# Substitutions in a minibinder against a bacterial CBS domain-containing protein

The target was a bacterial CBS domain-containing protein, and the starting design was a helical minibinder of 69 residues. All structures and binding effects were computed rather than measured.

Target sequence: MKVADMMTENPSTIEPNDTIGQADEIMNQEDIRQLPVVEGTELVGIITDRDIRSFLSGRLFGTPEEREKAMNTKVATVMTSKPVSLSPDDELRDALELLIEEKVGGIPVVDEEERLVGIITYVDMLRHFLERWQGE

Starting design: MSKVKKIAKKLKKNPKLMRKVAEKVAEKLLNGEDFTDEDRDEILALFYLAYILGSKEADRIIKEALRRQ

Folding the sequences together gives this model.
Amino acid sequence: MKVADMMTENPSTIEPNDTIGQADEIMNQEDIRQLPVVEGTELVGIITDRDIRSFLSGRLFGTPEEREKAMNTKVATVMTSKPVSLSPDDELRDALELLIEEKVGGIPVVDEEERLVGIITYVDMLRHFLERWQGE
Amino acid sequence: MSKVKKIAKKLKKNPKLMRKVAEKVAEKLLNGEDFTDEDRDEILALFYLAYILGSKEADRIIKEALRRQ
């Protein structure tokens, strides 16, 4: 069973020059906790709600103006550059080991040219088993 | 040993607890509820048992819990 069989294709993304406020808004609206960061189609990073909360934690007692400035911080400043990724041809076992080892909710999937083609999450895996069981 | 693997070992020894965990996860999924970090670790533990360790009991418990929804 391959990563491509379970991954979410065409995930929502964000760009390095977008703001963490924009990232936070997308995460809240779509009820997701991580966003692949892309330049065009190329994966260049990943940003999570934990990354944003961690960055903001030292700035919570500022004025509303100071908080607004913090939210205008570029995604590139807060993101994890060169994130761990998978290939569509990797096995489900490989994805599961990485999710366990990296303590993350999802892993970006890239092709041979490092272009983002999907994201695989433990929730995707759970939904896949529900669908498979119904077809058996 | 990782936290996920420790949870998996505990669930393997206690099928009743494993069923309760699987049913909780299935119910949250059906209801669109958010998963906590603990929920994530429990989900990953169930998958570790079923897929990495090949536990047929875990596979059946997970499938049964998901089907009841």
């Amino acid at each position: 069973m391959k990563v491509a069989d379970m991954m979410t294709e065409n995930p929502s993304t964000i760009e390095p020059n977008d703001t963490i406020g924009q990232a936070d808004e997308i995460m809240n609206q779509e009820d997701i906790r991580q966003l692949p960061v892309v330049e065009g189609t190329e994966l260049v990073g990943i940003i999570t709600d934990r990354d944003i909360r961690s960055f903001l934690s030292g700035r919570l007692f500022g004025t509303p103006e100071e908080r607004e400035k913090a939210m205008n911080t570029k995604v590139a400043t807060v993101m994890t550059s060169k994130p761990v990724s998978l290939s569509p041809d990797d096995e489900l076992r490989d994805a599961l080991e990485l999710l366990i080892e990296e303590k993350v909710g999802g892993i970006p999937v890239v092709d041979e040219e490092e272009r983002l083609v999907g994201i695989i999450t433990y929730v995707d895996m759970l939904r896949h088993f529900l669908e498979r069981w119904q077809g058996e | 040993m990782s936290k996920v693997k420790k949870i998996a070992k505990k669930l393997k020894k206690n099928p009743k607890l494993m069923r309760k965990v699987a049913e909780k996860v299935a119910e949250k999924l059906l209801n669109g509820e958010d998963f906590t970090d603990e929920d994530r670790d429990e989900i990953l533990a169930l998958f570790y048992l079923a897929y990495i360790l090949g536990s047929k009991e875990a596979d059946r418990i997970i499938k049964e819990a998901l089907r009841r929804q």

The binder's third helix laid Ile43, Leu44, Phe47, Tyr48, Tyr51 and Ile52 across a largely hydrophobic face of the target, formed by the helical stretches Leu92 to Ile100 and Tyr122 to Trp133. Binder Phe35 reached from a loop to target Tyr122, Val123 and Leu126, while binder Asp37 formed a salt bridge with target Arg50. The other binder helices touched the edges of this face.

## 1. Tyr51Phe

Tyr51, in helix 3, touched target Leu92 and Phe129 and made a backbone hydrogen bond to target Arg93. The predicted effect of Tyr51Phe on affinity was beneficial, and this mutant became the reference.

Phe51 kept the hydrogen bond and lay against target Phe129 and Trp133. These nonpolar surroundings probably suited a side chain without a hydroxyl.

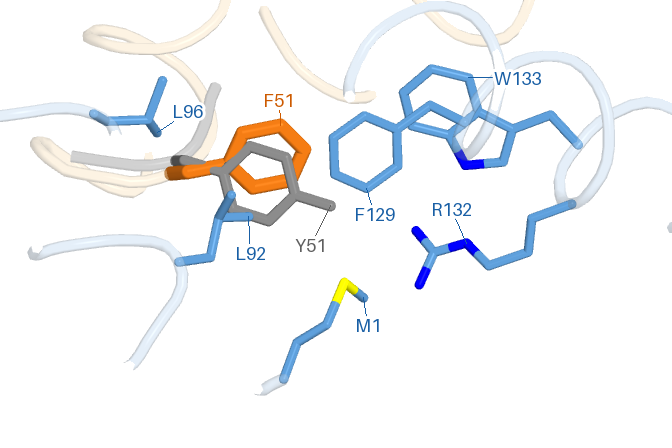
Tyr51Phe, with the old side chain in gray, the new one in orange, and target residues including Leu92, Phe129 and Trp133 in blue. These views use one predicted model apiece and draw its polar contacts as dashes; the text goes by what most predictions agree on, which may be fewer bonds.

## 2. Val4Ala + Phe35Glu

Val4, in helix 1, touched target Ile100, and the loop residue Phe35 covered target Tyr122, Val123 and Leu126. The mutant was predicted to bind worse and was set aside.

Ala4 still reached target Ile100, but Glu35 only grazed target Tyr122. Trading a ring for a charge on a hydrophobic patch was the likelier cost, though neither substitution was tested alone.

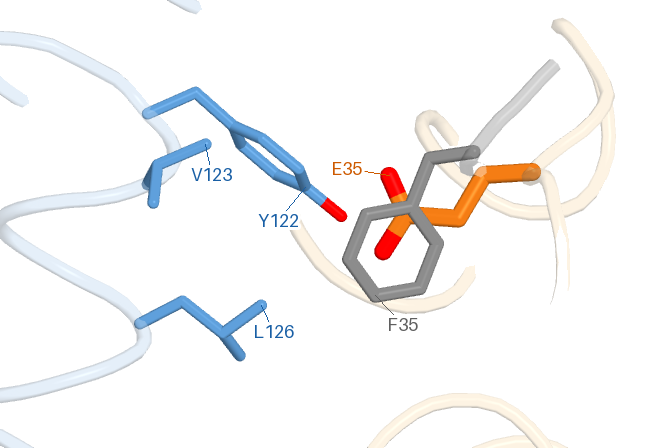
Phe35Glu beside target Tyr122, Val123 and Leu126.

## 3. Lys63Arg + Arg67Lys

In helix 4, Lys63 rested on target Trp133, while Arg67 had no lasting target contact. The takeaway was that modelled binding held steady, so the reference stayed.

Arg63 still met target Trp133, and Lys67 brushed target Trp133 and Glu136. Both swaps preserved a long, positive side chain, which probably explained the small difference.

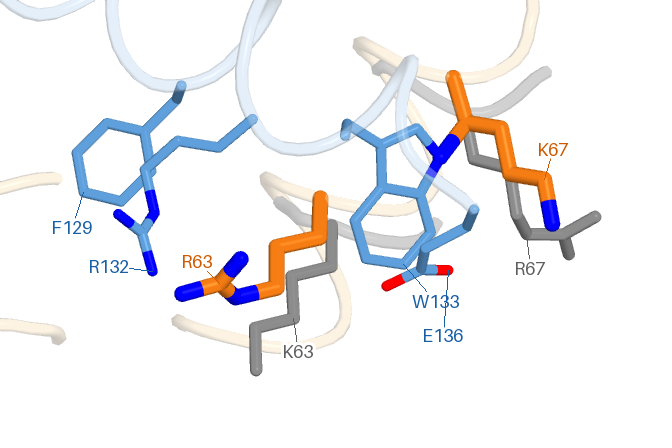
Lys63Arg + Arg67Lys with target Phe129, Arg132, Trp133 and Glu136.

## 4. Phe51Leu

Phe51 lay against target Phe129 and Trp133. With Phe51Leu, the target was expected to be held about equally tightly, and phenylalanine was retained.

Leu51 touched target Leu96 and Phe129 but lacked the backbone hydrogen bond to target Arg93. Nonpolar bulk seemed to matter more here than aromaticity.

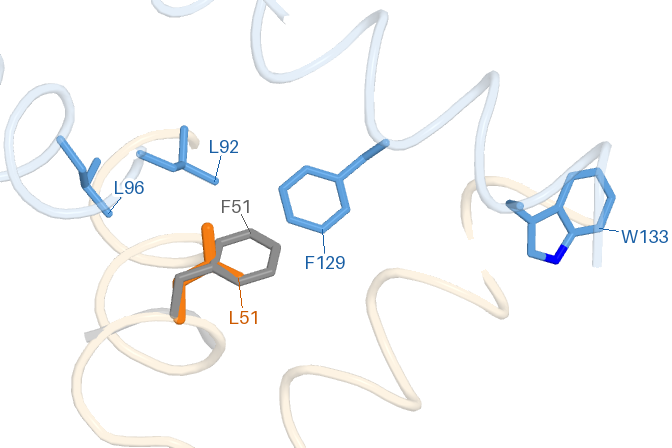
Phe51Leu among target Leu92, Leu96, Phe129 and Trp133.

## 5. Arg40Tyr + Leu44Ala

In helix 3, Arg40 touched target Tyr122, hydrogen-bonded to the backbone of target Lys103 and sat near the like charge of target Arg50. Leu44 contacted target Leu99 and Ile100. The computed effect on affinity was strongly detrimental, and the pair was dropped.

No reliable bound arrangement emerged. Alanine may have left a hydrophobic gap, but the tyrosine could also have contributed.

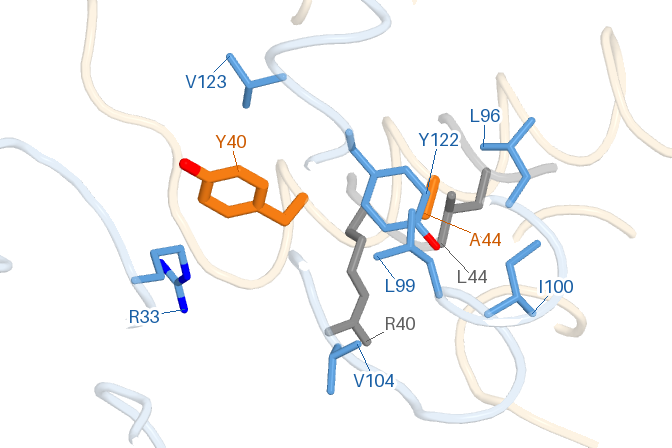
Arg40Tyr + Leu44Ala with target Leu99, Ile100, Val104 and Tyr122.

## 6. Phe47Glu + Leu66Phe

Phe47, in helix 3, touched target Leu96, Met125, Leu126 and Phe129. Leu66, in helix 4, met target Phe129, Leu130 and Trp133. This mutant was predicted to bind about the same, leaving the reference unchanged.

Glu47 kept most of the ring's neighbors and hydrogen-bonded to the backbone of target Leu126, while Phe66 touched target Leu130. A salt bridge from binder Lys5 to target Glu97 also appeared. These gains may have offset the usual cost of placing a carboxylate among nonpolar groups.

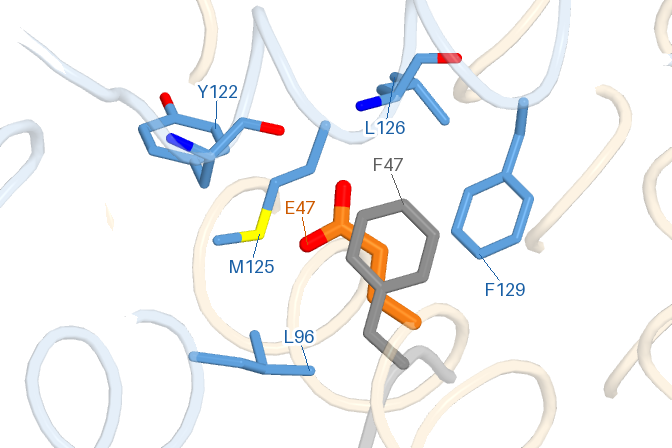
Phe47Glu near target Leu96, Met125, Leu126 and Phe129.

## 7. Leu29Phe + Phe47Leu

Leu29, in helix 2, touched target Leu126 and Leu130, and Phe47 spanned target Leu96, Met125, Leu126 and Phe129. The takeaway was that predicted binding improved, and both substitutions entered the reference.

Phe29 added target Arg127 to its neighbors, while Leu47 kept target Leu96 and Phe129. Binder Leu44 also reached target Tyr122. More bulk at the edge and less in the center may have improved the seating, but the credit belonged to the pair.

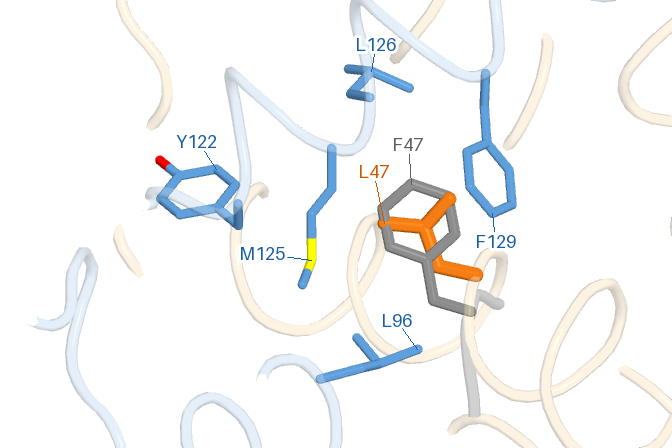
Phe47Leu with target Leu96, Met125, Leu126 and Phe129.

## 8. Phe35Leu + Leu44Thr

Phe35 covered target Tyr122, Val123 and Leu126, and Leu44 met target Leu99, Ile100 and Tyr122. With these substitutions, the target was expected to be held far more weakly, so neither was kept.

The binder could not be placed with confidence. Shrinking both hydrophobic side chains, and making one more polar, plausibly undermined the packing around target Tyr122.

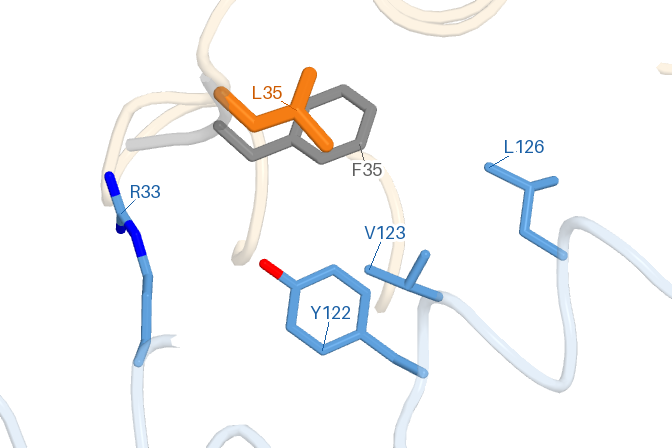
Phe35Leu beside target Arg33, Tyr122, Val123 and Leu126.

## 9. Phe35Trp + Lys63Leu

Besides its hydrophobic contacts, Phe35 made a backbone hydrogen bond to target Arg33. Lys63 touched target Trp133 and formed a salt bridge with target Glu136. The predicted effect on affinity was detrimental, and the reference stood.

Trp35 kept the hydrogen bond but lost the packing, suggesting that the larger ring fitted poorly. Leu63 touched target Phe129 and Trp133 but gave up the salt bridge. Either loss could have mattered.

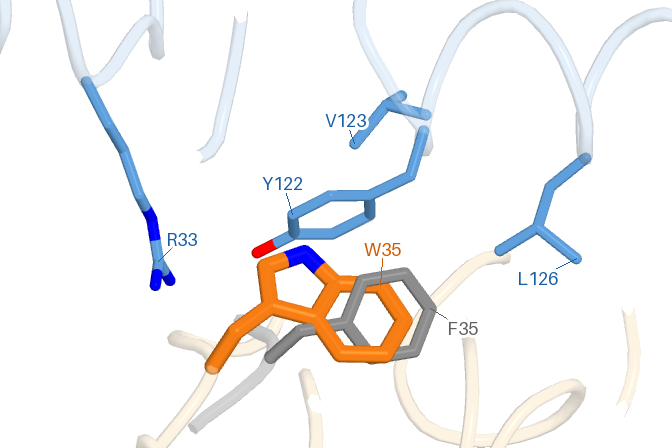
Phe35Trp near target Arg33, Tyr122, Val123 and Leu126.

## 10. Arg40Gln + Asp59Leu

Arg40 lay on target Tyr122, close to the positive target Arg50. Asp59, in helix 4, made a salt bridge with target Arg132 and a hydrogen bond to target Trp133. The mutant was predicted to bind far better and became the reference.

Gln40 stayed on target Tyr122 and hydrogen-bonded to the backbone of target Val104, while Leu59 made no persistent contact. Binder Leu30 and Arg67 gained contacts with target Leu130 and Trp133, respectively. Relief of charge repulsion was a plausible reason, although Gln40 was never tested alone.

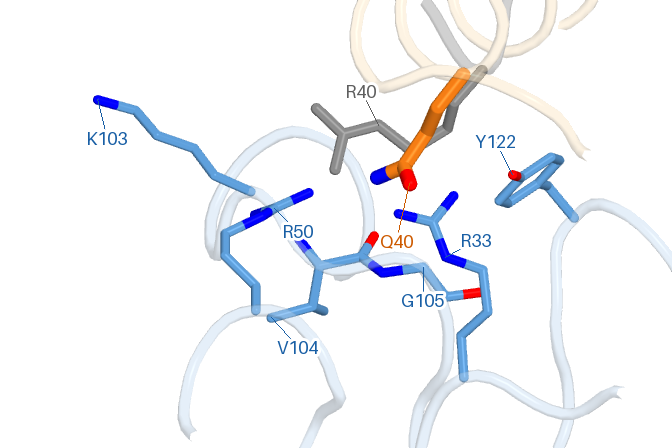
Arg40Gln with target Arg50, Lys103, Val104 and Tyr122.

## 11. Ile52Met

Ile52, in helix 3, touched target Leu96 and made a backbone hydrogen bond to target Arg93. The takeaway for Ile52Met was that modelled binding deteriorated, so isoleucine stayed.

Met52 spread over target Arg93, Leu96 and Glu97 but lost the hydrogen bond. The longer, more flexible side chain may have disturbed a close fit.

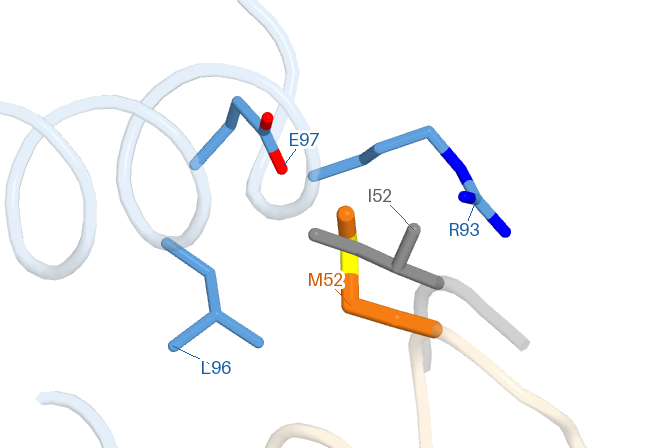
Ile52Met beside target Arg93, Leu96 and Glu97.

## 12. Leu44Pro + Leu66Glu

In the reference, Leu44 touched target Leu99 and Leu66 touched target Trp133. With this pair, the target was expected to be held much more weakly, and the mutant was discarded.

The modelled complex was too uncertain to assign contacts. Proline probably distorted helix 3, and glutamate may also have spoiled a nonpolar contact.

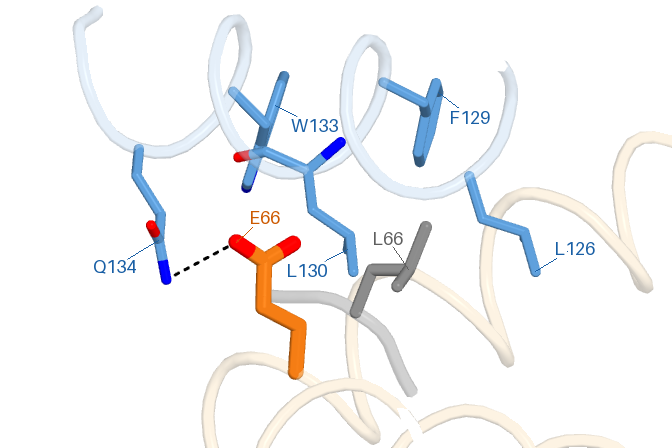
Leu66Glu with target Phe129, Leu130, Trp133 and Gln134.

## 13. Asp37Tyr + Leu44Tyr

Asp37, early in helix 3, formed salt bridges with target Arg33 and Arg50, while Leu44 rested on target Leu99. The computed effect on affinity was strongly detrimental, and neither substitution was kept.

Tyr37 replaced the salt bridges with a hydrogen bond to target Asp49. Tyr44 reached target Leu96, Leu99, Ile100 and Tyr122 and hydrogen-bonded to the backbone of target Val104. Lost charge pairing, crowding or both may have outweighed these contacts.

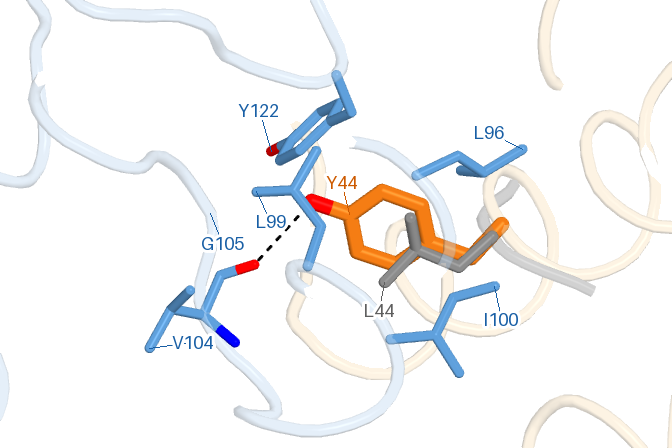
Leu44Tyr among target Leu96, Leu99, Ile100, Val104 and Tyr122.

## 14. Thr36Glu

The loop residue Thr36 only brushed target Arg33. The Thr36Glu mutant was predicted to bind worse and was set aside.

Glu36 grazed target Tyr122, and the contacts offered no clear explanation. Threonine might have helped by capping the start of helix 3.

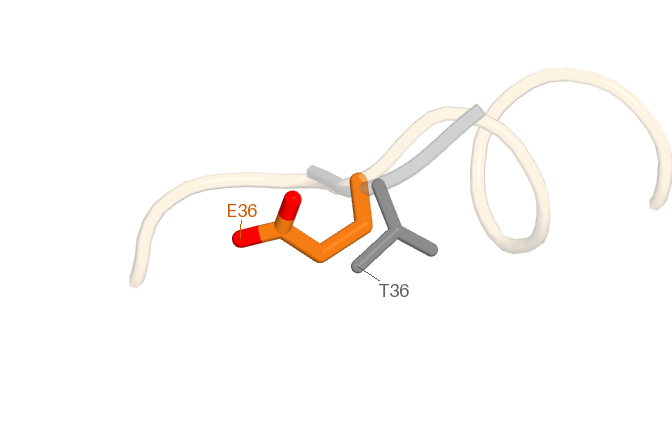
Thr36Glu, with no target residue near enough to be drawn.

## 15. Asp34Glu + Leu44Phe

Asp34, in the loop, sat near the like charge of target Asp31, and Leu44 touched target Leu99. The takeaway was that predicted binding deteriorated sharply, so the reference stayed.

Glu34 lay against target Arg33, and Phe44 met target Leu96, Leu99, Ile100 and Tyr122. As in the Tyr44 mutant, binder Phe35 lost target Val123, hinting that a ring at position 44 shifted the binder.

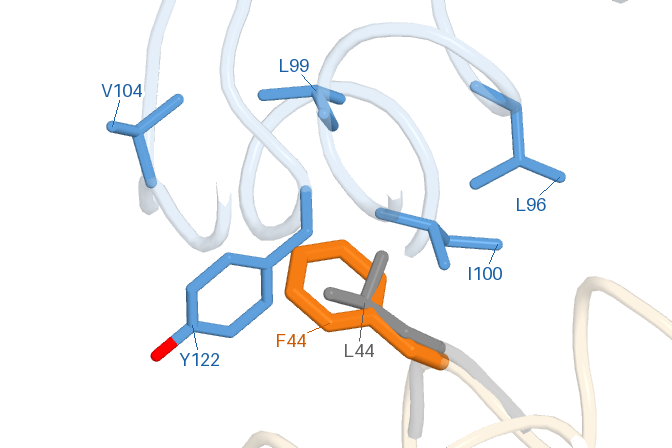
Leu44Phe with target Leu96, Leu99, Ile100 and Tyr122.

## 16. Leu30Val + Leu47Ile

Leu30, in helix 2, touched target Leu130, and Leu47 met target Leu96, Met125 and Phe129. With these substitutions, the target was expected to be held far more weakly, and both were dropped.

Val30 no longer reached the target consistently, and Ile47 lost target Phe129. Both residues branch close to the backbone, which may have reduced their reach and suited the helices less well than leucine.

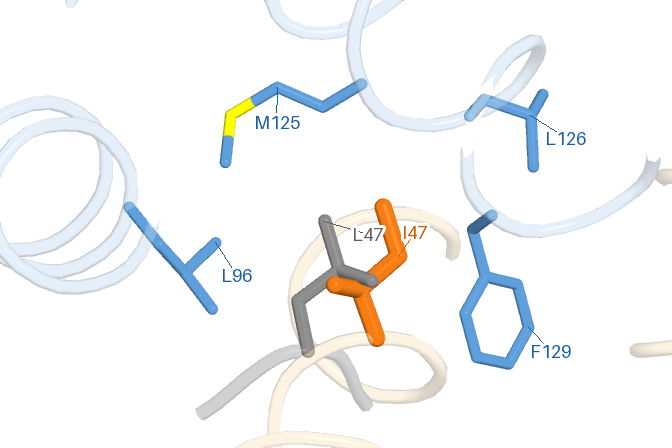
Leu47Ile near target Leu96, Met125, Leu126 and Phe129.

## The final design

Mutant 10 was the best overall and was predicted to bind far better than the start. It carried Leu29Phe + Arg40Gln + Phe47Leu + Tyr51Phe + Asp59Leu, and its interface was modelled with confidence.

Final sequence: MSKVKKIAKKLKKNPKLMRKVAEKVAEKFLNGEDFTDEDQDEILALLYLAFILGSKEALRIIKEALRRQ

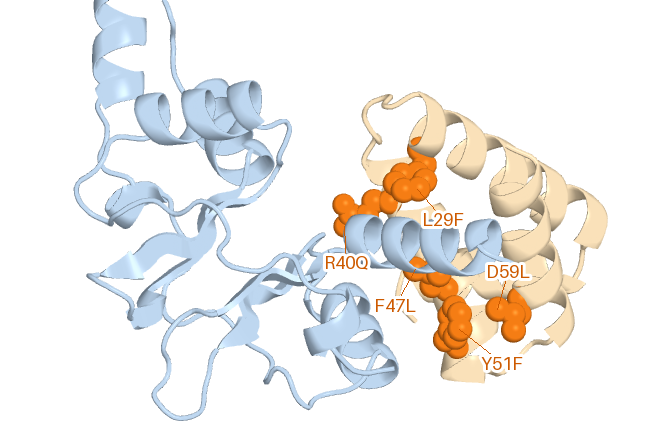
The final complex, with the target in pale blue, the binder in pale orange and side chains that differ from the start as orange spheres.

## What this target wants from a binder

The predictions favored a well-fitted nonpolar face on binder helix 3, with Leu44, Leu47, Phe51 and Ile52 covering target Leu96, Leu99, Met125 and Phe129. Leucine served about equally at position 51. Alongside, binder Phe29, Leu30 and Phe35 covered the target helix from Tyr122 to Leu130. At the polar rim, the favored design had acidic Asp37 and neutral Gln40 near target Arg50, and basic Lys63 facing target Glu136.

Every mutant that replaced binder Phe35 or Leu44 fared worse, whether the new residue was smaller or larger, although each carried a second substitution. The predictions also disfavored binder Met52, Glu36, and Val30 combined with Ile47. Overall, they favored side chains of suitable shape and charge over those that simply touched more of the target.